# Designing a Minibinder for the Hahella Integron Gene Cassette Protein

The target is an integron gene cassette protein from Hahella.

Target sequence: MNKDIWLIYHKSSLSPRSSINMDGSDYMVGVSAVPAREMMEAIELFKEHLREDYMAPMELWKCVKWGSGDYGLESEIGADIEESVTLAQASNTTITTGISSEFLADLEEELVAVKPG

Starting minibinder, the first lead: SVREILEGALEFLRIFGRFSAARKLEELASAEPPLTIESLIEALEKALGRSREEAEKMVRVGAEIARRR

A model of the two together, with the target as the first chain:
């Protein structure tokens, strides 16, 4: 029985204890590929995944099913959505692709045009 | 060493899910191993595809990761 892959676009906190926080950033921006049968399950699994690594969602921008055609952020921040989906499918776990706040500060002028709102 | 800084940068890219950049950096380094910080910056610039400033910052992050190990 195959799950769908849900793409969650978000800004999430990083802490000094987060395994991915190797550069001392306060937050990250990215897309998380989440295997789940429905949207609400995907959001709950995403939150649990963050909590397990001492992170918390700060903003959730959108949640779309992979294959719907609502993608972005790849050229803007170097996110790898297709490979993240492939890895999420293979592992049945949440795979996150994004950029830390320390690197986002240098790109903030360019990202204003791509952020919803 | 330059090699240790390269490995730190690769680790950082992979952990943030920047797989294409990591793969391209690894390919460039396999073809021509960077022997200097300048050549590492150049390889990162190509792999990241954005700016030399971003590549330079990535070298500093890679160096910090390498120093912690």
């Amino acid at each position: 029985m195959n799950k769908d892959i849900w793409l969650i676009y978000h800004k999430s906190s990083l802490s000094p204890r987060s395994s991915i926080n190797m550069d001392g950033s306060d937050y990250m921006v990215g897309v998380s590929a989440v295997p789940a049968r429905e949207m609400m399950e995907a959001i709950e699994l995403f939150k649990e995944h963050l909590r397990e690594d001492y992170m918390a969602p700060m903003e959730l921008w959108k949640c779309v099913k992979w294959g719907s055609g609502d993608y972005g952020l790849e050229s803007e921040i170097g996110a790898d959505i297709e490979e993240s989906v492939t890895l999420a499918q293979a592992s049945n776990t949440t795979i996150t692709t994004g950029i830390s706040s320390e690197f986002l500060a240098d790109l903030e002028e360019e990202l204003v045009a791509v952020k919803p709102g | 060493s330059v090699r240790e800084i390269l490995e730190g940068a690769l680790e950082f890219l992979r952990i943030f899910g920047r797989f294409s950049a990591a793969r391209k950096l690894e390919e460039l380094a396999s073809a021509e191993p960077p022997l200097t910080i300048e050549s590492l910056i150049e390889a990162l610039e190509k792999a990241l595809g954005r700016s030399r400033e971003e590549a330079e910052k990535m070298v500093r992050v890679g160096a910090e990761i390498a120093r912690r190990r």

Every structure here, and every effect on binding, is computed by a prediction model; nothing has been measured in a laboratory.

## F12K with E53Y

Two mutations arrive together. F12, on the binder's helix 1, packs against M22, D23 and F103 of the target. E53, on helix 4, has no steady target contact.

Claim: the F12K, E53Y variant and the current lead bind the target about equally. True or false?

False; the variant is predicted to bind worse, and the current lead stays. K12's side chain now hydrogen-bonds to the backbone of target I20, while Y53 still touches nothing steadily. Nearby, I15 loses its packing on M22, although R18 gains a salt bridge with D80. A likely reason is that a charged lysine cannot replace the greasy contact of an aromatic ring, but the paired mutations can't be separated.

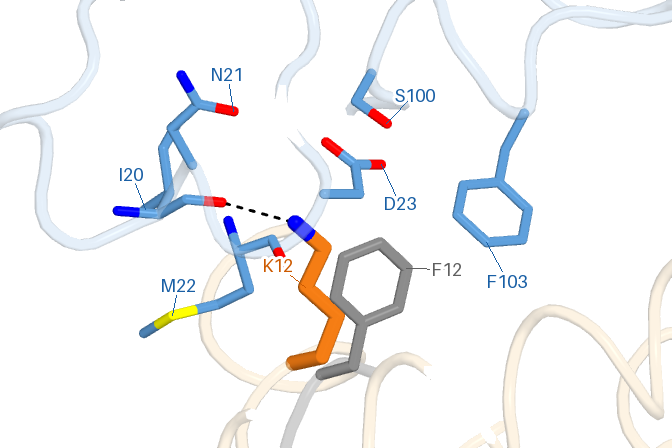
Close-up of F12K, with the old side chain in gray, the new one in orange and target residues, including M22, D23 and F103, in blue. Throughout, dashed lines are the polar contacts of just the one model drawn; the text counts only contacts that most of the models share.

## M58F

M58 sits on helix 4 of the binder and packs on F103, a target helix residue. The mutation swaps a flexible hydrophobic side chain for an aromatic one.

Any binding penalty from M58F?

Yes, a penalty is predicted, and the current lead is unchanged. F58 still packs on F103, so the list of contacts doesn't explain the drop. Perhaps the bulkier, stiffer ring fits less comfortably in the same space.

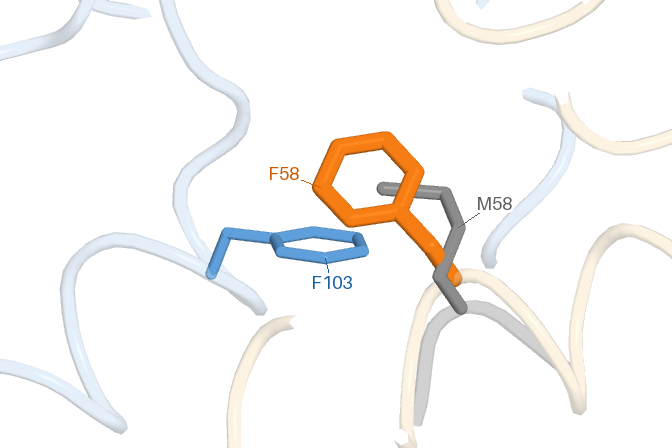
Close-up of M58F beside target residue F103.

## F12L

Here position 12 changes alone. In the current lead, F12 still packs on target residues M22, D23 and F103. Leucine is also hydrophobic, but smaller and without a ring.

How does binding shift, if at all, with the F12L variant?

It shifts downward, and by a large margin in the prediction. The current lead stays. The model can't place L12 with confidence, so there are no new contacts to interpret. The likely lesson is that being hydrophobic isn't enough here: the size and aromatic character of phenylalanine seem to matter too.

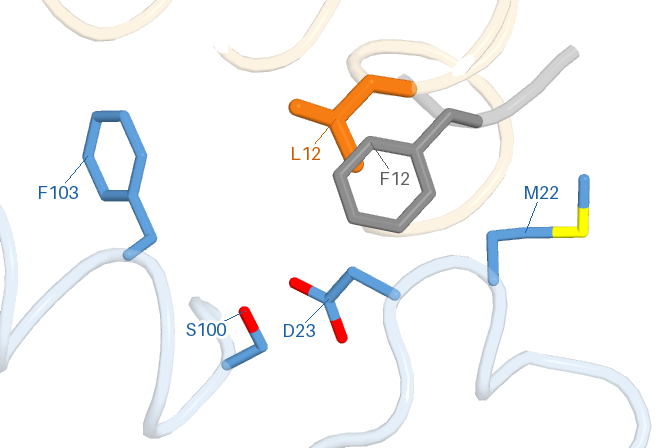
Close-up of F12L, drawn with target residues M22, D23, S100 and F103.

## L35K

L35 lies in a loop of the binder and makes no steady contact with the target. The mutation replaces a hydrophobic side chain with a positively charged one.

Imagine a version of this binder that differs from the current lead only by L35K. How would its affinity for the target compare?

Its predicted affinity is higher, so the L35K design becomes the current lead. K35 itself still touches nothing on the target. Elsewhere, binder residue R18 gains salt bridges with target residues D80 and E110. How a change at position 35 would bring that about isn't visible in the contacts; added positive charge may simply suit an acidic target.

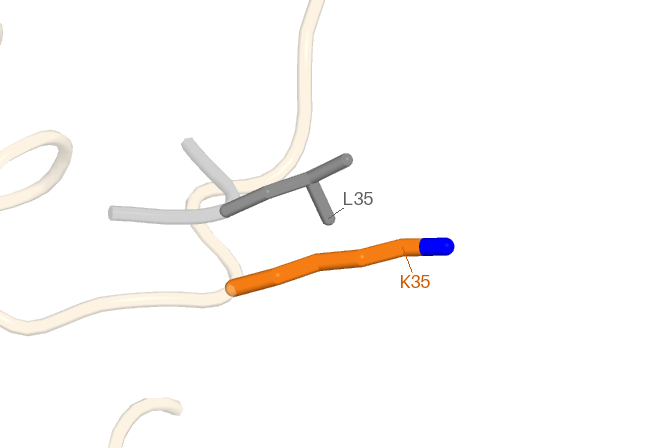
Close-up of L35K, where no target residue is close enough to be drawn.

## F12Y with R68W

Two mutations again. F12 packs on M22, D23 and F103 of the target. R68, near the end of helix 4, only grazes target residues N21 and M22.

Say we engineer F12Y and R68W into the binder. Gain, loss, or no real change in binding?

Loss, and a large one by prediction; the current lead holds its place. Y12 keeps its packing on F103 and hydrogen-bonds to S100, including its backbone, but no longer packs on M22 or D23. W68 has no steady contact, and R18 loses its salt bridge with E110. Tyrosine keeps the ring but adds a polar hydroxyl, which may suit this greasy spot poorly. With R68W present too, the blame can't be assigned.

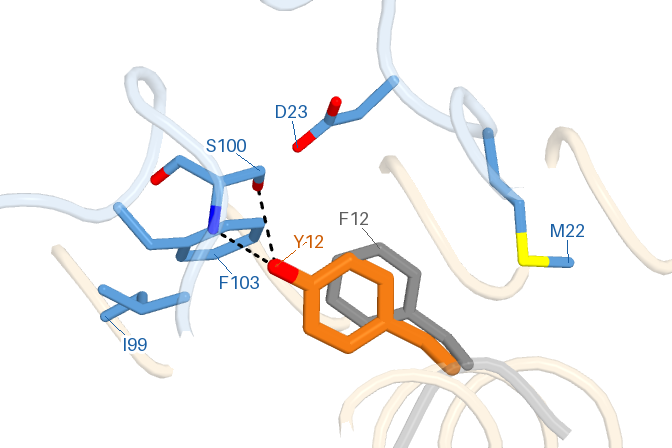
Close-up of F12Y, drawn with target residues M22, D23, I99, S100 and F103.

## V61S

V61, on helix 4 of the binder, packs against D23 and F103 of the target. Serine is a little smaller, and polar rather than hydrophobic.

Predict the outcome of V61S on complex formation with the target.

Complex formation is predicted to be strongly disfavoured, and the current lead remains. S61 makes only weak contact with M22, D23 and F103. G17 does gain a backbone-to-backbone hydrogen bond with target residue T96, but this doesn't rescue the prediction. The probable reason is lost hydrophobic packing beside F103.

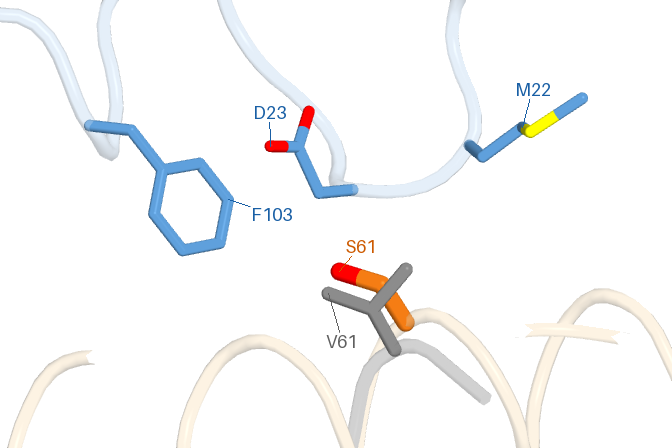
Close-up of V61S, with target residues M22, D23 and F103.

## R50E

R50 sits in a binder loop. In the current lead it has no steady target contact, although target residues D106 and E110 lie nearby. The mutation reverses its charge.

Claim: the R50E variant and the current lead bind the target about equally. True or false?

False; the variant is predicted to bind far worse, and the current lead is kept. E50 has no confidently modelled position, so no contacts can be read from it. A plausible reason is charge: a negative side chain close to acidic target residues would be repelled.

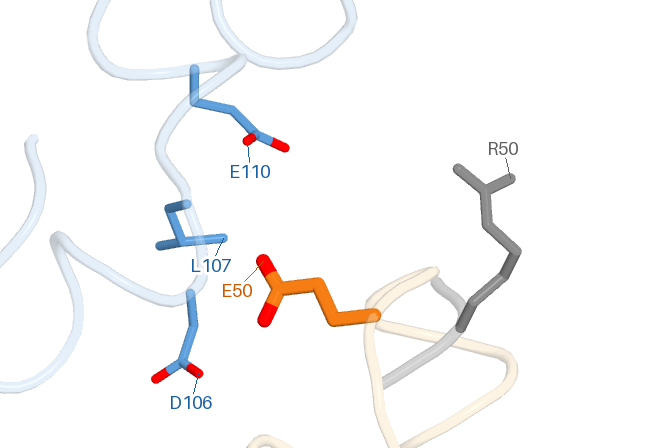
Close-up of R50E, laid onto the earlier design's pose, with target residues D106, L107 and E110.

## I15A

I15, on helix 1 of the binder, packs on target residues I20 and M22. Alanine is still nonpolar but far smaller.

Any binding penalty from I15A?

None, and no bonus either: predicted binding is about the same. The current lead therefore stays. A15 keeps its contact with I20 and gives up the one with M22. That trimmed contact seems to cost little, perhaps because neighbouring side chains supply enough hydrophobic surface.

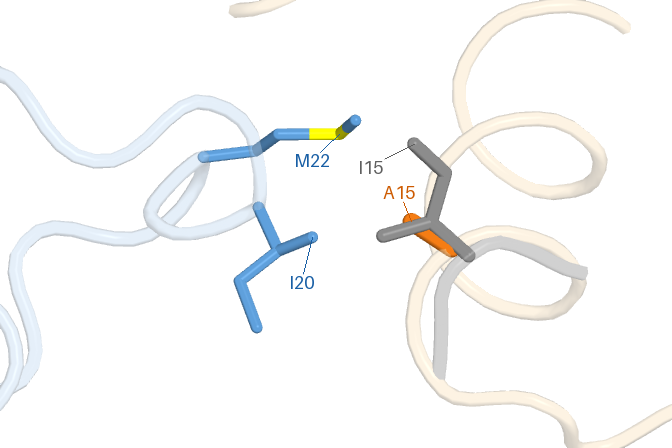
Close-up of I15A, with target residues I20 and M22.

## R18H

R18 lies in a loop of the binder, where it forms salt bridges with target residues D80 and E110. Histidine is shorter and carries a full positive charge much less reliably.

How does binding shift, if at all, with the R18H variant?

It shifts sharply downward in the prediction, and the current lead stands. Both salt bridges vanish. H18's side chain hydrogen-bonds to the backbone of target residue G98 instead, and F19 picks up packing on S84. The likely reason is that one hydrogen bond doesn't make up for two lost charge pairs.

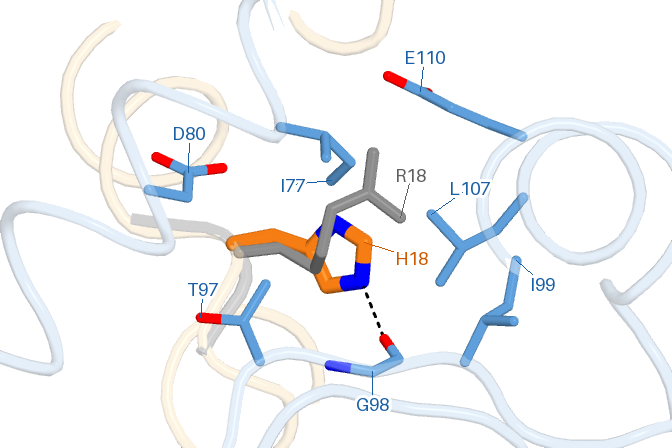
Close-up of R18H, drawn with target residues that include D80, G98 and E110.

## E54Y

E54, on helix 4 of the binder, packs on target residues F103 and D106. The mutation exchanges an acidic side chain for a large aromatic one.

Imagine a version of this binder that differs from the current lead only by E54Y. How would its affinity for the target compare?

Higher affinity is predicted, and the E54Y design is the new current lead. Y54 packs on F103 and L107. Two simple effects may contribute: an aromatic ring suits these hydrophobic neighbours, and a negative charge is gone from beside D106.

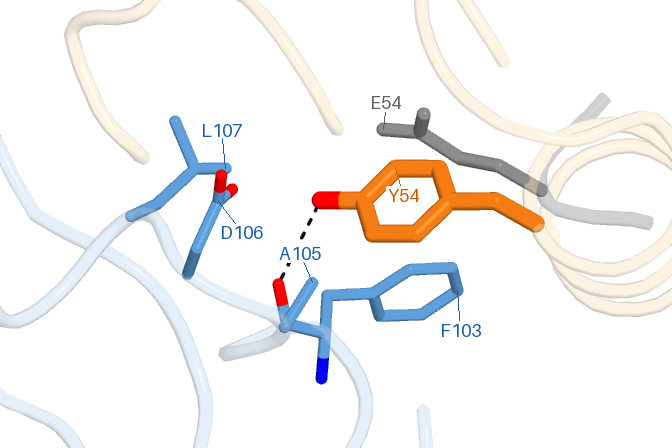
Close-up of E54Y, with target residues F103, A105, D106 and L107.

## I41T

I41 is on helix 3 of the binder and has no steady contact with the target. Threonine is smaller and more polar.

Say we engineer I41T into the binder. Gain, loss, or no real change in binding?

Loss, according to the prediction, so the current lead is retained. T41 doesn't touch the target either, and the contacts offer no explanation. Possibly the isoleucine helps hold the binder itself together, but nothing here shows that directly.

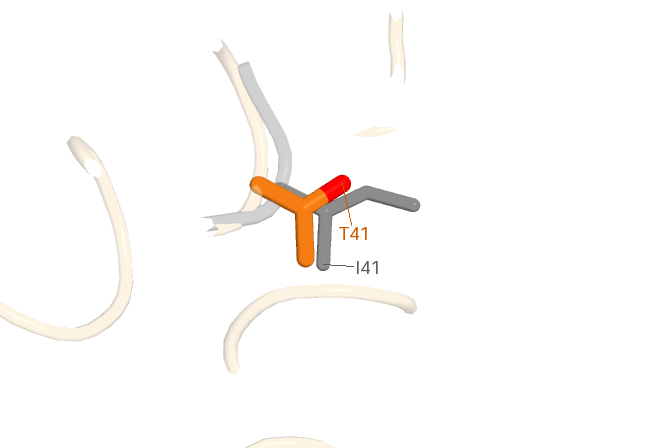
Close-up of I41T, where no target residue is close enough to be drawn.

## R23K with K24R

Two neighbours on the binder's helix 2 trade identities. R23 forms a salt bridge with target residue E83, and K24 forms one with E76. Both mutations preserve positive charge.

Predict the outcome of R23K and K24R on complex formation with the target.

Complex formation is predicted to be disfavoured, and the current lead stays put. R24 keeps the salt bridge with E76, but K23 has no steady target contact. The visible loss is thus at position 23, where lysine may not replace arginine's reach and broader charged group. The pairing leaves that unproven.

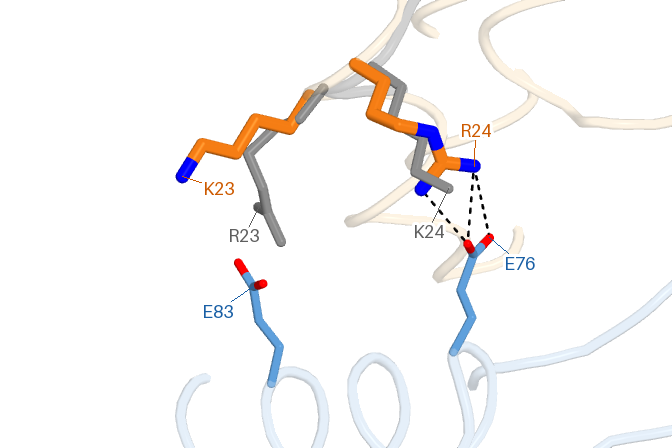
Close-up of K24R and R23K, with target residues E76 and E83.

## Y54Q

The tyrosine at position 54, part of the current lead, packs on target residues F103 and L107. Glutamine is polar and uncharged, with no ring.

Claim: the Y54Q variant and the current lead bind the target about equally. True or false?

False; the variant is predicted to bind worse. The current lead keeps Y54. Q54 makes only slight contact with F103 and D106, and its contact with L107 is gone. Losing the aromatic surface is the likely cause.

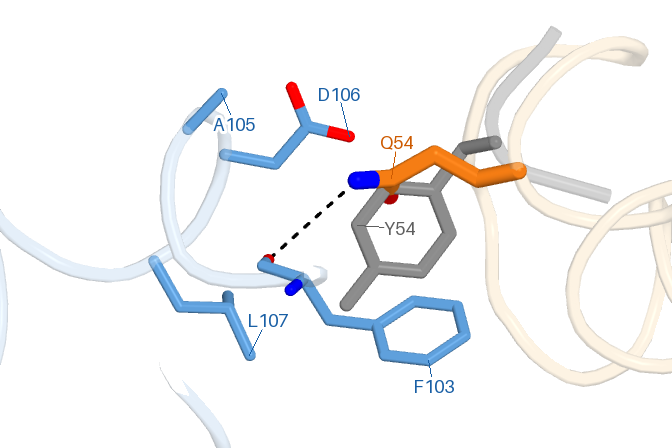
Close-up of Y54Q, with target residues F103, A105, D106 and L107.

## K24E with R50V

Both mutations remove a positive charge. K24 forms a salt bridge with target residue E76. R50, in the current lead, packs on L107 and forms a salt bridge with E110.

Any binding penalty from K24E and R50V together?

Yes, a large predicted penalty, so the current lead is unchanged. Neither E24 nor V50 has a steady target contact. The disturbance spreads: F16 loses packing on G98, and F19 loses both its packing on D80 and its backbone hydrogen bond to that residue. R18 and F19 find some new contacts, which don't compensate. Losing positive charge against an acidic surface probably hurts, though the two mutations can't be told apart.

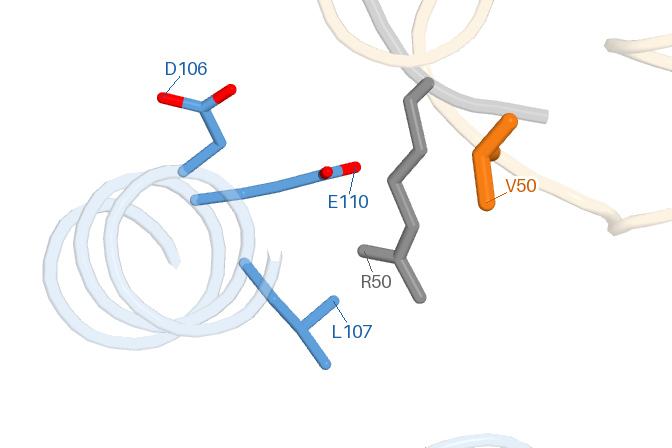
Close-up of R50V, with target residues D106, L107 and E110.

## E11R

E11, on helix 1 of the binder, packs on target residue M22. The mutation turns a negative side chain into a longer, positive one.

How does binding shift, if at all, with the E11R variant?

It shifts downward in the prediction, and the current lead remains. R11 packs on M22 just as E11 did, so the contacts leave the result unexplained. It does suggest that extra positive charge isn't welcome everywhere on the binder.

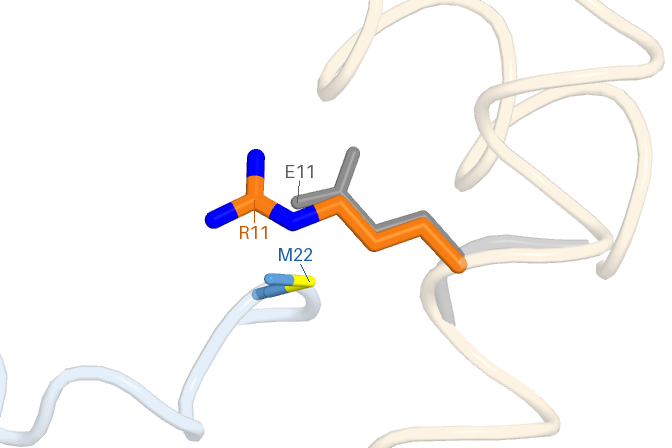
Close-up of E11R beside target residue M22.

## R50E in the newer lead

The charge reversal at position 50 returns in a different setting. R50 now packs on target residue L107 and pairs with E110 in a salt bridge.

Imagine a version of this binder that differs from the current lead only by R50E. How would its affinity for the target compare?

Far lower affinity is predicted, and the current lead is kept. E50 merely brushes L107. On helix 2, S20 loses its packing on E76 and K24 loses its salt bridge with the same residue. Charge repulsion from E110 is again a reasonable inference.

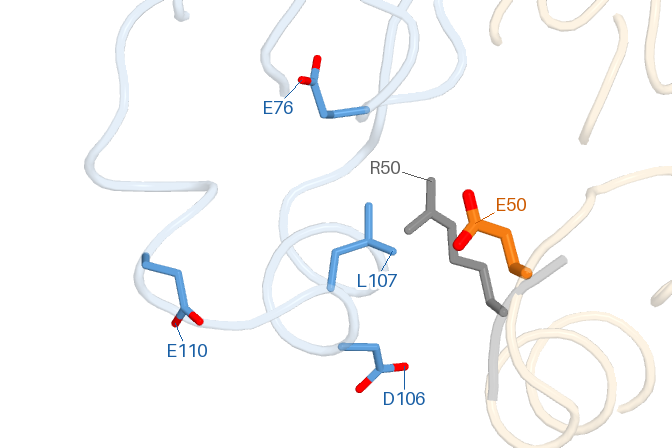
Close-up of R50E in the newer lead, with target residues E76, D106, L107 and E110.

## Y54G

Y54 packs on F103 and L107 of the target. Glycine removes the side chain altogether.

Say we engineer Y54G into the binder. Gain, loss, or no real change in binding?

Loss, by prediction, and the current lead survives intact. G54 has only a faint contact with F103 and none with L107. The missing aromatic surface is the simplest explanation, though glycine may also loosen the helix.

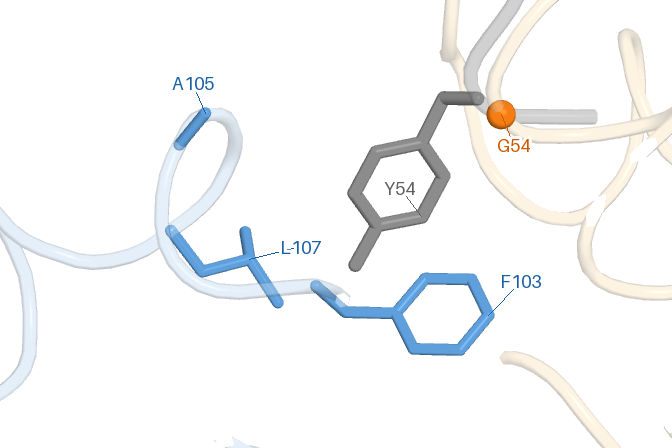
Close-up of Y54G, with target residues F103, A105 and L107.

## S20T with M58L

S20, on helix 2, packs on target residue E76 and hydrogen-bonds to D80 through both its backbone and its side chain. M58, on helix 4, packs on F103. Threonine keeps serine's hydroxyl and adds a methyl group; leucine is hydrophobic like methionine.

Predict the outcome of S20T and M58L on complex formation with the target.

Complex formation is predicted to be favoured, and this design becomes the current lead. T20 keeps every contact S20 had, while L58 touches F103 only lightly. Elsewhere, R18 and R50 each gain a salt bridge with E76, and F19 packs on S84. The added charge pairs may account for the gain, but neither mutation can claim it alone.

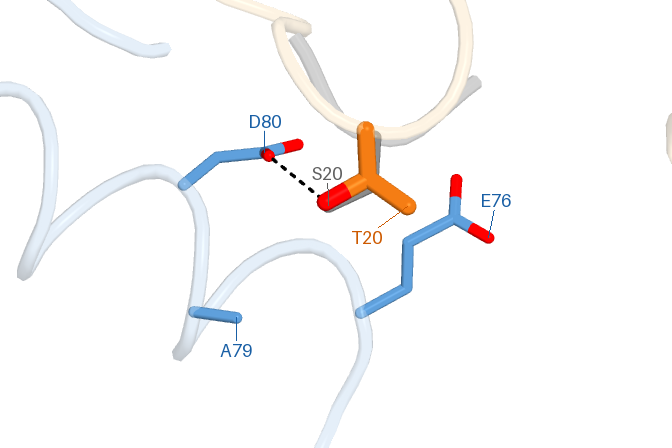
Close-up of S20T, with target residues E76, A79 and D80.

## The final design

The last lead is the best design overall, with much stronger predicted binding than the starting one. It carries L35K, E54Y, S20T and M58L.

Final sequence: SVREILEGALEFLRIFGRFTAARKLEELASAEPPKTIESLIEALEKALGRSREYAEKLVRVGAEIARRR

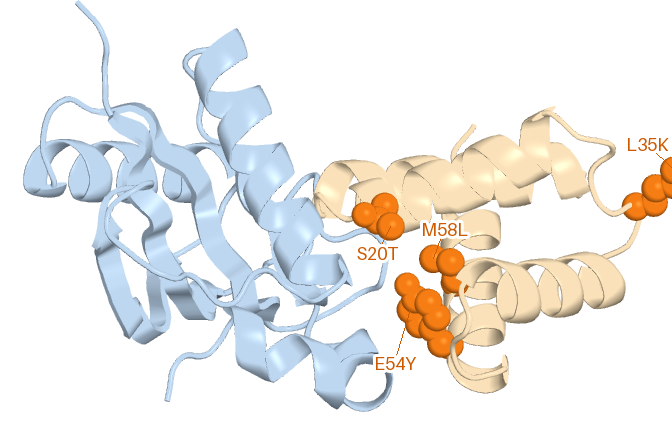
The whole final complex, with the target in pale blue, the binder in pale orange and the side chains that differ from the start as orange spheres.

## What this target wants from a binder

The predictions favor a binder that joins a hydrophobic patch to a set of positive charges.

The patch centres on target residues M22 and F103. Position 12 favors phenylalanine: leucine alone does far worse, and lysine and tyrosine also fail, though each came with a second mutation. Position 61 favors a hydrophobic side chain such as valine over polar serine. Position 54 favors tyrosine over glutamate, glutamine or glycine. Position 15 is more forgiving, since alanine does about as well as isoleucine. At position 58, phenylalanine does worse than methionine, while leucine is acceptable at least alongside S20T.

The charges face target acids E76, D80, E83 and E110. Arginine is favored at position 18 over histidine, and at position 50 over glutamate, which does far worse in two different leads. Positions 23 and 24 also appear to want positive side chains, with arginine perhaps preferred at 23, but their mutations were only tried in pairs. At position 20, a small hydroxyl side chain keeps the hydrogen bonds to D80.

What to avoid, then, is negative charge facing the acidic residues and polar or undersized side chains at positions 12, 54 and 61. Positive charge isn't a cure-all, as E11R shows. Nor are positions away from the interface free to change: L35K helps and I41T hurts in the predictions, and the contacts explain neither fully.